How does an antibody grip a surface where exposed hydrophobic groups, bare backbone and charged side chains lie side by side? That is the problem posed by this site of helices and loops on a Y4mF family transcriptional regulator from Alteromonadales.

Target: MLLEAKDTKTIGRIAKIVRQQQELDQTTAGAFAGCGINFVSQFENGKPTVQLEKALNVLNALGIRVYLDIPDSVSSNKLTELTGQSNHE

Starting antibody Fv: VH: DVQLVESGGGLVQPGGSRKLSCSASGFTFSNSVMHWVRQAPEKGLEWVAYIVPEGGDAYYADTVKGRFTISRDDPKNTLFLQMTSLRSEDTAMYYCVRLNFNLFPNGELFWGQGTTLTVSS VL: DIVMTQATSSVPVTPGESVSISCRSSKSLGKNSSYQYLYWFLQRPGQSPQLLIYRASNRYSGVPDRFSGSGSGTAFTLTISRLEAEDVGVYYCMQIKHLPFTFGAGTKLELK

A model of the two together, with the target as the first chain:
Amino acid sequence: MLLEAKDTKTIGRIAKIVRQQQELDQTTAGAFAGCGINFVSQFENGKPTVQLEKALNVLNALGIRVYLDIPDSVSSNKLTELTGQSNHE
Amino acid sequence: DVQLVESGGGLVQPGGSRKLSCSASGFTFSNSVMHWVRQAPEKGLEWVAYIVPEGGDAYYADTVKGRFTISRDDPKNTLFLQMTSLRSEDTAMYYCVRLNFNLFPNGELFWGQGTTLTVSS
Amino acid sequence: DIVMTQATSSVPVTPGESVSISCRSSKSLGKNSSYQYLYWFLQRPGQSPQLLIYRASNRYSGVPDRFSGSGSGTAFTLTISRLEAEDVGVYYCMQIKHLPFTFGAGTKLELK
Repeated sequence: MLLEAKDTKTIGRIAKIVRQQQELDQTTAGAFAGCGINFVSQFENGKPTVQLEKALNVLNALGIRVYLDIPDSVSSNKLTELTGQSNHE
Repeated sequence: DVQLVESGGGLVQPGGSRKLSCSASGFTFSNSVMHWVRQAPEKGLEWVAYIVPEGGDAYYADTVKGRFTISRDDPKNTLFLQMTSLRSEDTAMYYCVRLNFNLFPNGELFWGQGTTLTVSS
Repeated sequence: DIVMTQATSSVPVTPGESVSISCRSSKSLGKNSSYQYLYWFLQRPGQSPQLLIYRASNRYSGVPDRFSGSGSGTAFTLTISRLEAEDVGVYYCMQIKHLPFTFGAGTKLELK
């Protein structure tokens, strides 16, 4: 299921819901993501100044894949060159 | 080339103290979740502790909580396990393990060669 | 604590055969069918453990495709098709859903 995530509050709420449905506590989610419980809590509560790399790590650890919907006018050749060694998951 | 080299094991009397070290190379240590795992001949594999990056949270198995302290020195690419109040049941091969689940598919899991701790009078 | 049970401690094997190793957990390792917090390791004689399968069914990089993992919830299976002599050793399952993380007691594959 793809959801539009406009801001940090929406992304954080989605992460919290997915974590809770997996019955995973914040400490263990942090271990998966490589960060402490305070970061997980702040991220899930929508703190606007979180480190992007850590936020992406939490999402990935929960099995949430992030896609960018890129405007059709952008040259696909340059993007394909950048992602030619892609992470399929 | 990832390398994890443990040291500091050996023979210690019950009630004694010992500090294990793990020297890491070939990866970005400061972004990695680092673990200690031990293997006793009769008890198999037991997770001991982990520490998250950047001086983050540390977590311990109940069997060692209050006696062992995991720590890291990121500038020196070194993981530590400070052990106190050692018991005969702490006798094991101790492995340093890199495990960072958030880096899938680049989330590599590597075990060191191990260092043997023997707690015996 | 989640208890991990590998009911079979030793399996004699012959190269070329297929063999399955079972692992059960005392609690579910994933409510979502796409996400199971179970890992498989192989420890060859005199070596450190090495990762074979992560999240129940995904082969780690460089692991031959004769290794496959399946299962969900509380019951998991590692299958080795067309076993090779180098596949002998002790196979462990490990759960990482709840602290403390725990291992099964291991299943040893050894040549007949």

All structures and mutation effects here are computed, not measured. H: and L: mark the antibody's heavy and light chains, each numbered sequentially, and unprefixed residues belong to the target. Each candidate is compared with the parent, the best design so far.

Should H:N31K/L:K97H be kept or tossed? Prediction: keep it, since binding improves. In CDR-H1, asparagine only grazes E53, whereas the longer, positive lysine forms a salt bridge with it. In CDR-L3, histidine gives up lysine's salt bridge to E23 and hydrogen bond to the Q22 backbone, but rests against E23 and L24. The new bridge may outweigh those losses, though neither mutation is tested alone. This candidate becomes the parent.

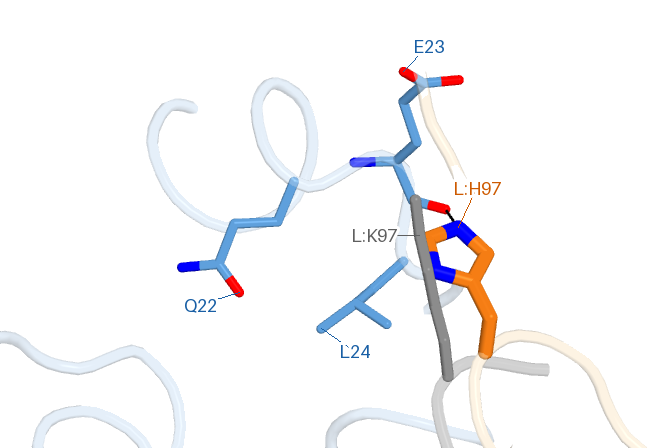
L:K97H beside Q22, E23 and L24, with the old side chain gray, the new one orange and target residues blue. Throughout, dashed lines are the polar contacts of just the one model drawn; the discussion ignores those that don't recur across predictions.

If we introduce H:Y50K/H:V52L, does binding go down? Prediction: yes, sharply. In the parent's CDR-H2, tyrosine lies against A31 and valine against G34 and C35. The candidate cannot be placed reliably, so its contacts are unknown. A charge beside alanine or a differently branched side chain could each fit poorly.

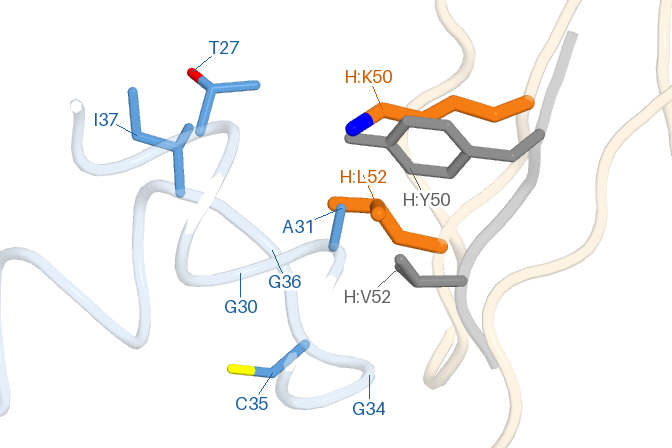
H:Y50K/H:V52L overlaid on the earlier pose, near A31, G34 and C35.

Does L:L99D make the antibody bind better? Prediction: no, it binds worse. This CDR-L3 leucine packs against T27, while aspartate only skims D25, T27 and T28. Contacts appear elsewhere with F32 and A61, but L:K31 and L:H97 stop packing against E23. Trading a nonpolar contact for a negative charge near D25 is a likely cost.

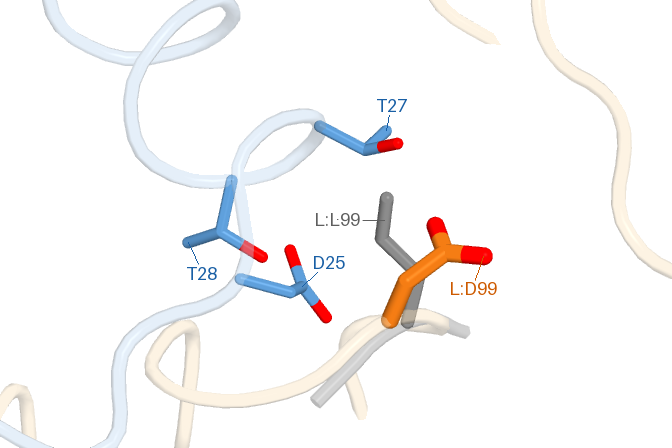
L:L99D with D25, T27 and T28.

Does H:V33N/H:F104E bind less well than the parent? Prediction: yes, far less well. In CDR-H1, asparagine turns valine's faint contacts into a hydrogen bond to the A31 backbone and packing against G34. In CDR-H3, phenylalanine's contact with G63 disappears, and glutamate hardly reaches R65. Lost packing may be the problem, and the added hydrogen bond does not rescue the pair.

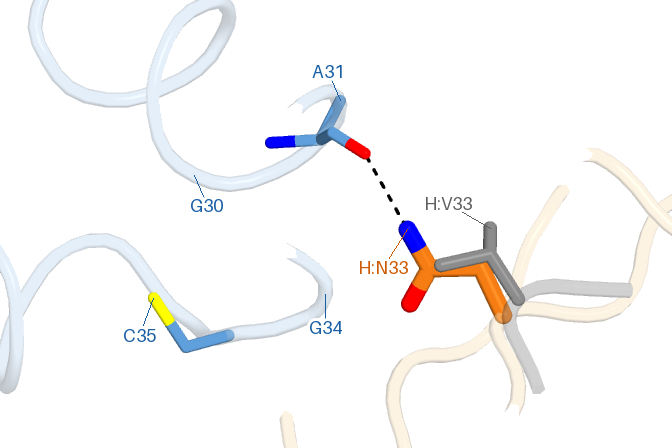
H:V33N with G30, A31, G34 and C35.

How does L:K31Q/L:Y37S compare with the parent? Prediction: it binds much more weakly. Both positions lie in CDR-L1, where lysine leans on E23 and tyrosine hydrogen-bonds to Q22 while covering L24 and F32. No dependable pose emerges, but glutamine lacks the charge that complements E23, and serine is probably too small to replace the ring.

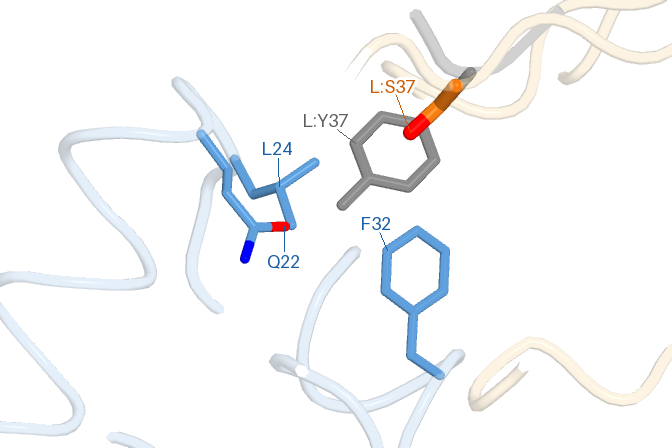
L:Y37S with Q22, L24 and F32.

Should we worry about H:K31R/H:V33L? Prediction: yes, binding worsens greatly. Arginine keeps the positive charge, yet the salt bridge to E53 fades to a glancing contact. Leucine sits more fully against A31 and G34 than valine does. The lost bridge may matter, or the larger residue may strain the fit.

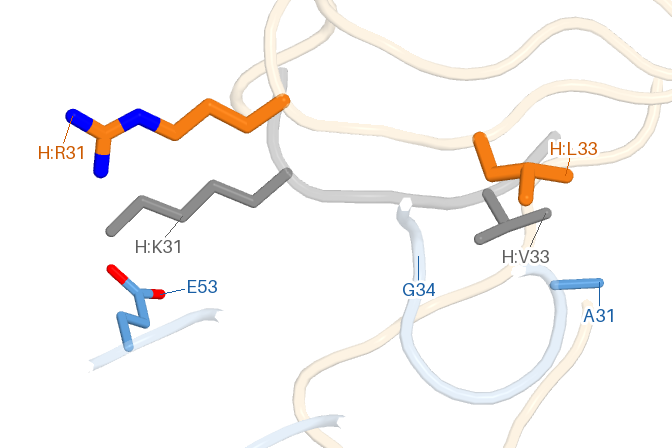
H:K31R/H:V33L with A31, G34 and E53.

Is L:K31P/L:H97L one to keep or toss? Prediction: toss it, as binding falls steeply. Proline contacts Q21 and Q22 in place of E23. Leucine keeps L24 and makes a backbone hydrogen bond to T28, but also leaves E23. Other contacts form with D25, T27 and T28, while L:L99 loses T27. Abandoning E23 and stiffening CDR-L1 may both contribute.

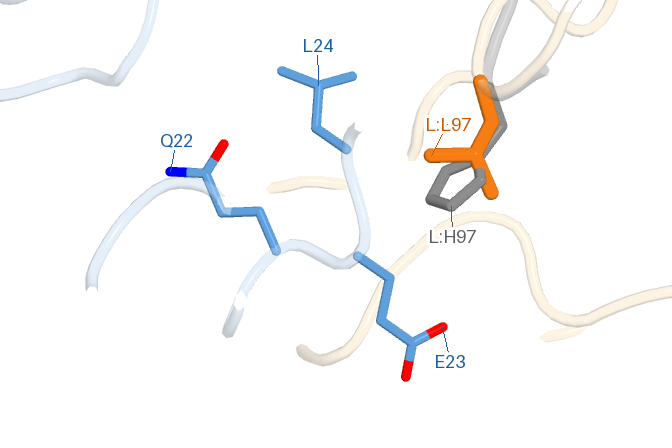
L:H97L with Q22, E23 and L24.

Does binding drop with L:Y37L/L:F101L? Prediction: yes, a long way. Leucine at L:37 still meets F32, but loses L24 and has no hydroxyl to offer Q22. In CDR-L3, the light touch of L:F101 on T28 and A31 gives way to no stable contact. Hydrophobicity alone seems insufficient to replace these two rings.

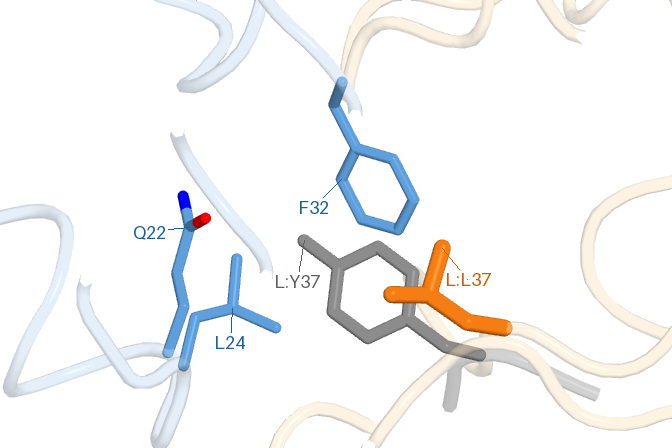
L:Y37L with Q22, L24 and F32.

Does L:Y37T improve binding? Prediction: no, it binds worse. Threonine retains F32 but loses both L24 and the hydrogen bond to Q22, and H:V52 slips off G34. This single mutation suggests that a hydroxyl is not enough without the ring that positions it.

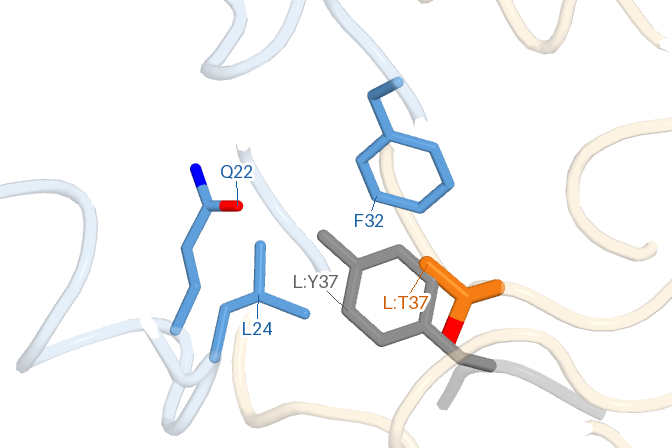
L:Y37T with Q22, L24 and F32.

Is H:Y59F/H:N100T a weaker binder than the parent? Prediction: no, it binds about as well. In CDR-H2, phenylalanine packs against T27 just as tyrosine does, so the hydroxyl looks dispensable. In CDR-H3, threonine loses only a marginal contact with F32. The parent stays.

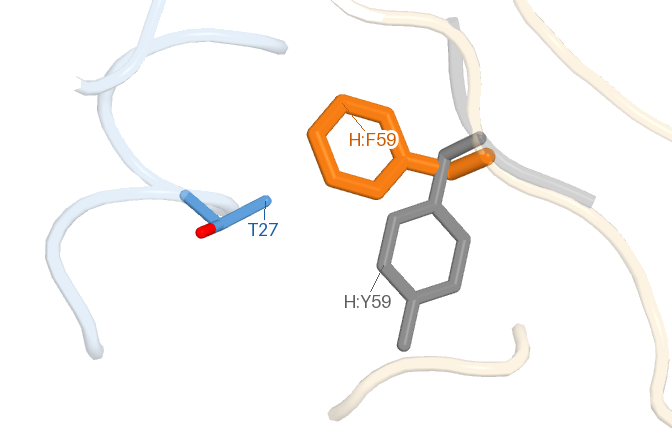
H:Y59F beside T27.

What does H:D57E/L:I96T do to binding? Prediction: it weakens it. In CDR-H2, aspartate just brushes G36 and I37, while the longer glutamate packs against G36 and hydrogen-bonds to the I37 backbone. In CDR-L3, threonine keeps isoleucine's contact with F32 but offers less nonpolar surface. That may cost more than glutamate gains, especially as H:V52 loses G34 and L:Y35 loses Q22.

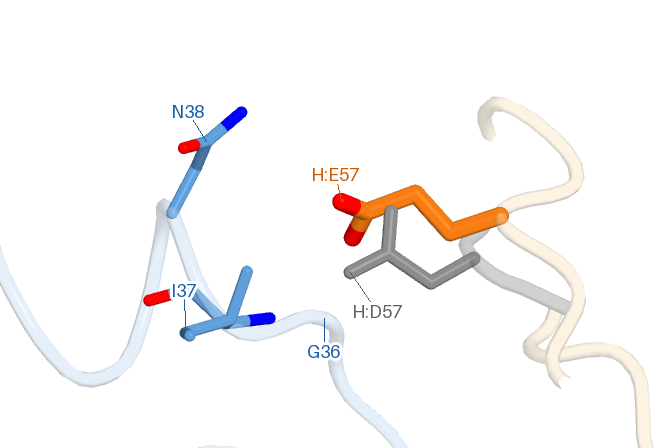
H:D57E with G36, I37 and N38.

Is there reason to fear H:P105Y? Prediction: no, it should enhance binding. Neither proline nor tyrosine makes a lasting target contact from this CDR-H3 position, so the contacts do not explain the gain. Removing proline might let the loop settle differently. This candidate becomes the parent.

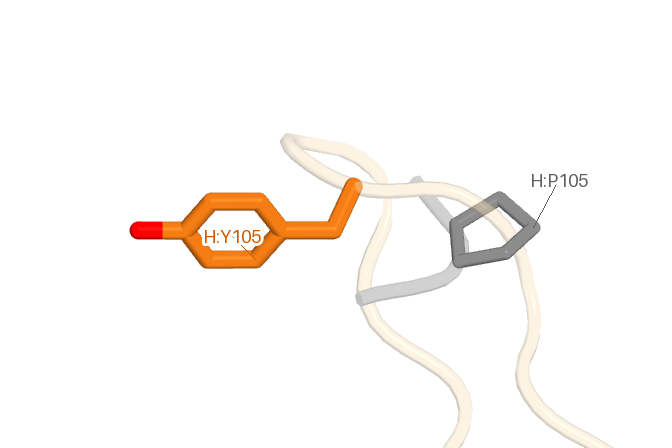
H:P105Y with the old binder overlaid on the new pose and no target residue near enough to draw.

Do we keep or toss L:G30Y/L:F101L? Prediction: toss it, because binding is much worse. In CDR-L1, tyrosine loses glycine's slight contact with E23, while leucine at L:101 packs against F32, which phenylalanine only grazes. The pose shifts: the light chain gains contacts with Q22, L24 and G63, and the heavy chain loses contacts with G34, G36 and G63. Either mutation could drive this rearrangement.

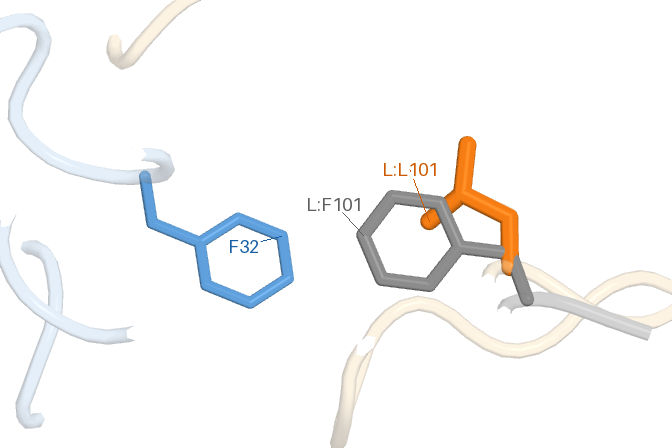
L:F101L near F32, with the old binder overlaid on the new pose.

If we add L:L99K/L:F101P, does binding fall? Prediction: yes, it drops. Lysine keeps T27 and adds a salt bridge to D25, but proline loses the ring's faint contacts with T28 and F32. H:V33 gains A31, while H:V52 loses G34. Proline may distort CDR-L3 enough to outweigh the bridge.

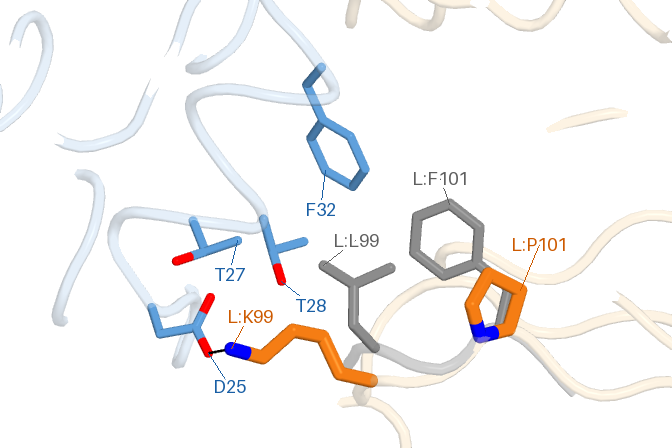
L:L99K/L:F101P with D25, T27, T28 and F32.

Does H:N102G/H:F104N bind better? Prediction: no, binding stays about the same. In CDR-H3, glycine swaps a slight contact with N60 for slight ones with F32 and A61. Asparagine replaces phenylalanine's packing against N60, I64 and R65 with packing against N60, G63 and R65, plus hydrogen bonds to N60. Neighboring residues gain contacts with Q22 and A61, but L:K31 loses its salt bridge to E23. The changes apparently cancel, and the parent stays.

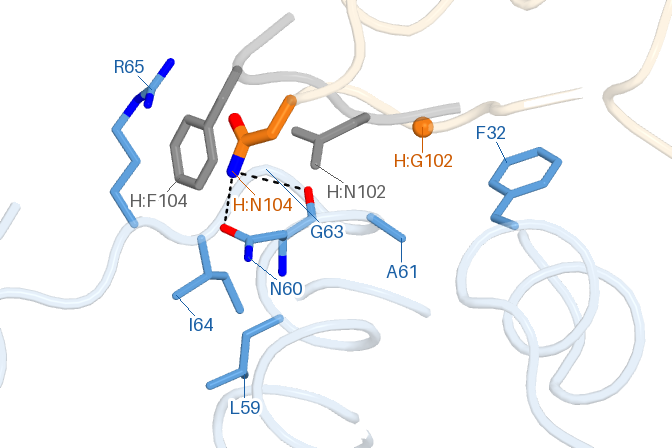
H:N102G/H:F104N with F32, N60, A61, G63, I64 and R65.

Does L:Y35L/L:I96L bind less well? Prediction: no, about equally well. In CDR-L1, tyrosine scarcely meets Q22, whereas leucine makes a backbone hydrogen bond to it and packs against L62. Leucine at L:96 preserves the F32 contact. Heavy-chain gains from F32 to G34 seem to offset lost contacts with G63 and E23, and the parent is retained.

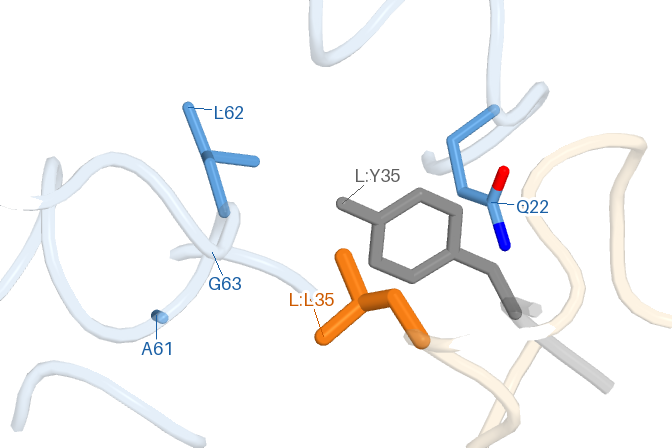
L:Y35L with Q22, A61, L62 and G63.

How does H:V52I/H:F104L bind relative to the parent? Prediction: more tightly. Isoleucine keeps valine's branching near the backbone and its contacts with G34 and C35. Leucine keeps phenylalanine's contacts with N60, I64 and R65 and adds G63. H:N102 now packs against N60, although H:D57 loses G36. A closer nonpolar fit is plausible, but the credit cannot be divided between the mutations.

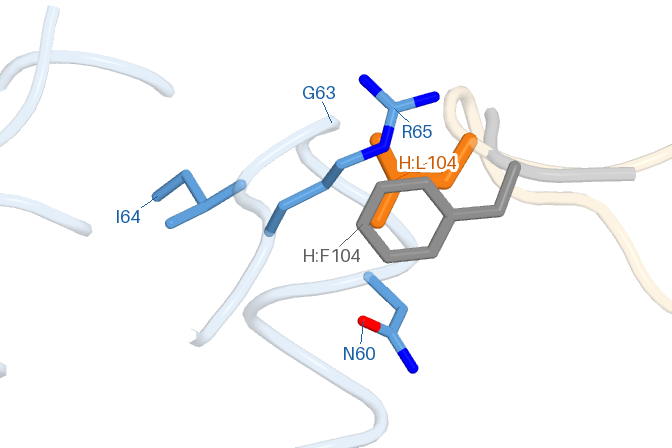
H:F104L with N60, G63, I64 and R65.

This last candidate is the best overall, carrying H:N31K/H:V52I/H:F104L/H:P105Y/L:K97H. It is predicted to bind far better than the start, with moderate confidence in the modelled interface.

Final design: VH: DVQLVESGGGLVQPGGSRKLSCSASGFTFSKSVMHWVRQAPEKGLEWVAYIIPEGGDAYYADTVKGRFTISRDDPKNTLFLQMTSLRSEDTAMYYCVRLNFNLLYNGELFWGQGTTLTVSS VL: DIVMTQATSSVPVTPGESVSISCRSSKSLGKNSSYQYLYWFLQRPGQSPQLLIYRASNRYSGVPDRFSGSGSGTAFTLTISRLEAEDVGVYYCMQIHHLPFTFGAGTKLELK

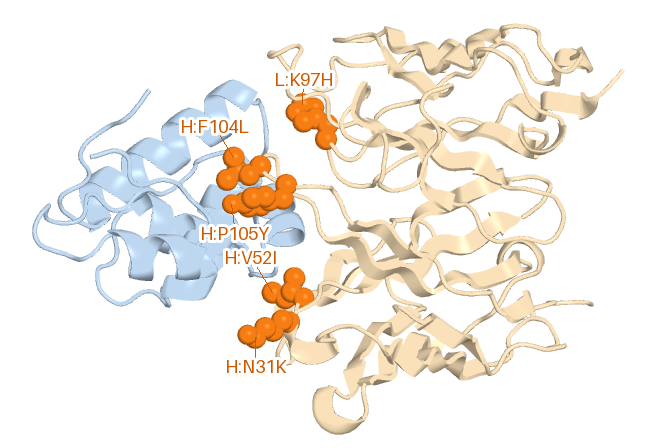
The final complex, with the target pale blue, the binder pale orange and side chains that differ from the start as orange spheres.

What, then, does this target want? The predictions favor nonpolar cover for F32, supplied by H:F101, L:I96 and L:Y37, with that tyrosine also reaching L24 and hydrogen-bonding to Q22. They favor leucine at L:99 and an aromatic ring at H:59 against T27, tyrosine at H:50 against A31, and valine or isoleucine at H:52 against G34 and C35. The best design also lays H:N102, H:L103 and H:L104 along N60 to R65, has tyrosine in place of proline at H:105, and meets acidic residues with lysines: H:K31 at E53 and L:K31 at E23, the latter alongside L:H97.

The clearest things to avoid are shrinking L:Y37 and placing aspartate at L:99 near D25. Replacing H:V33, L:F101 or either of those lysines also accompanies predicted losses, though only in paired mutations. A new hydrogen bond or salt bridge does not by itself signal improvement, so check what packing is lost with it.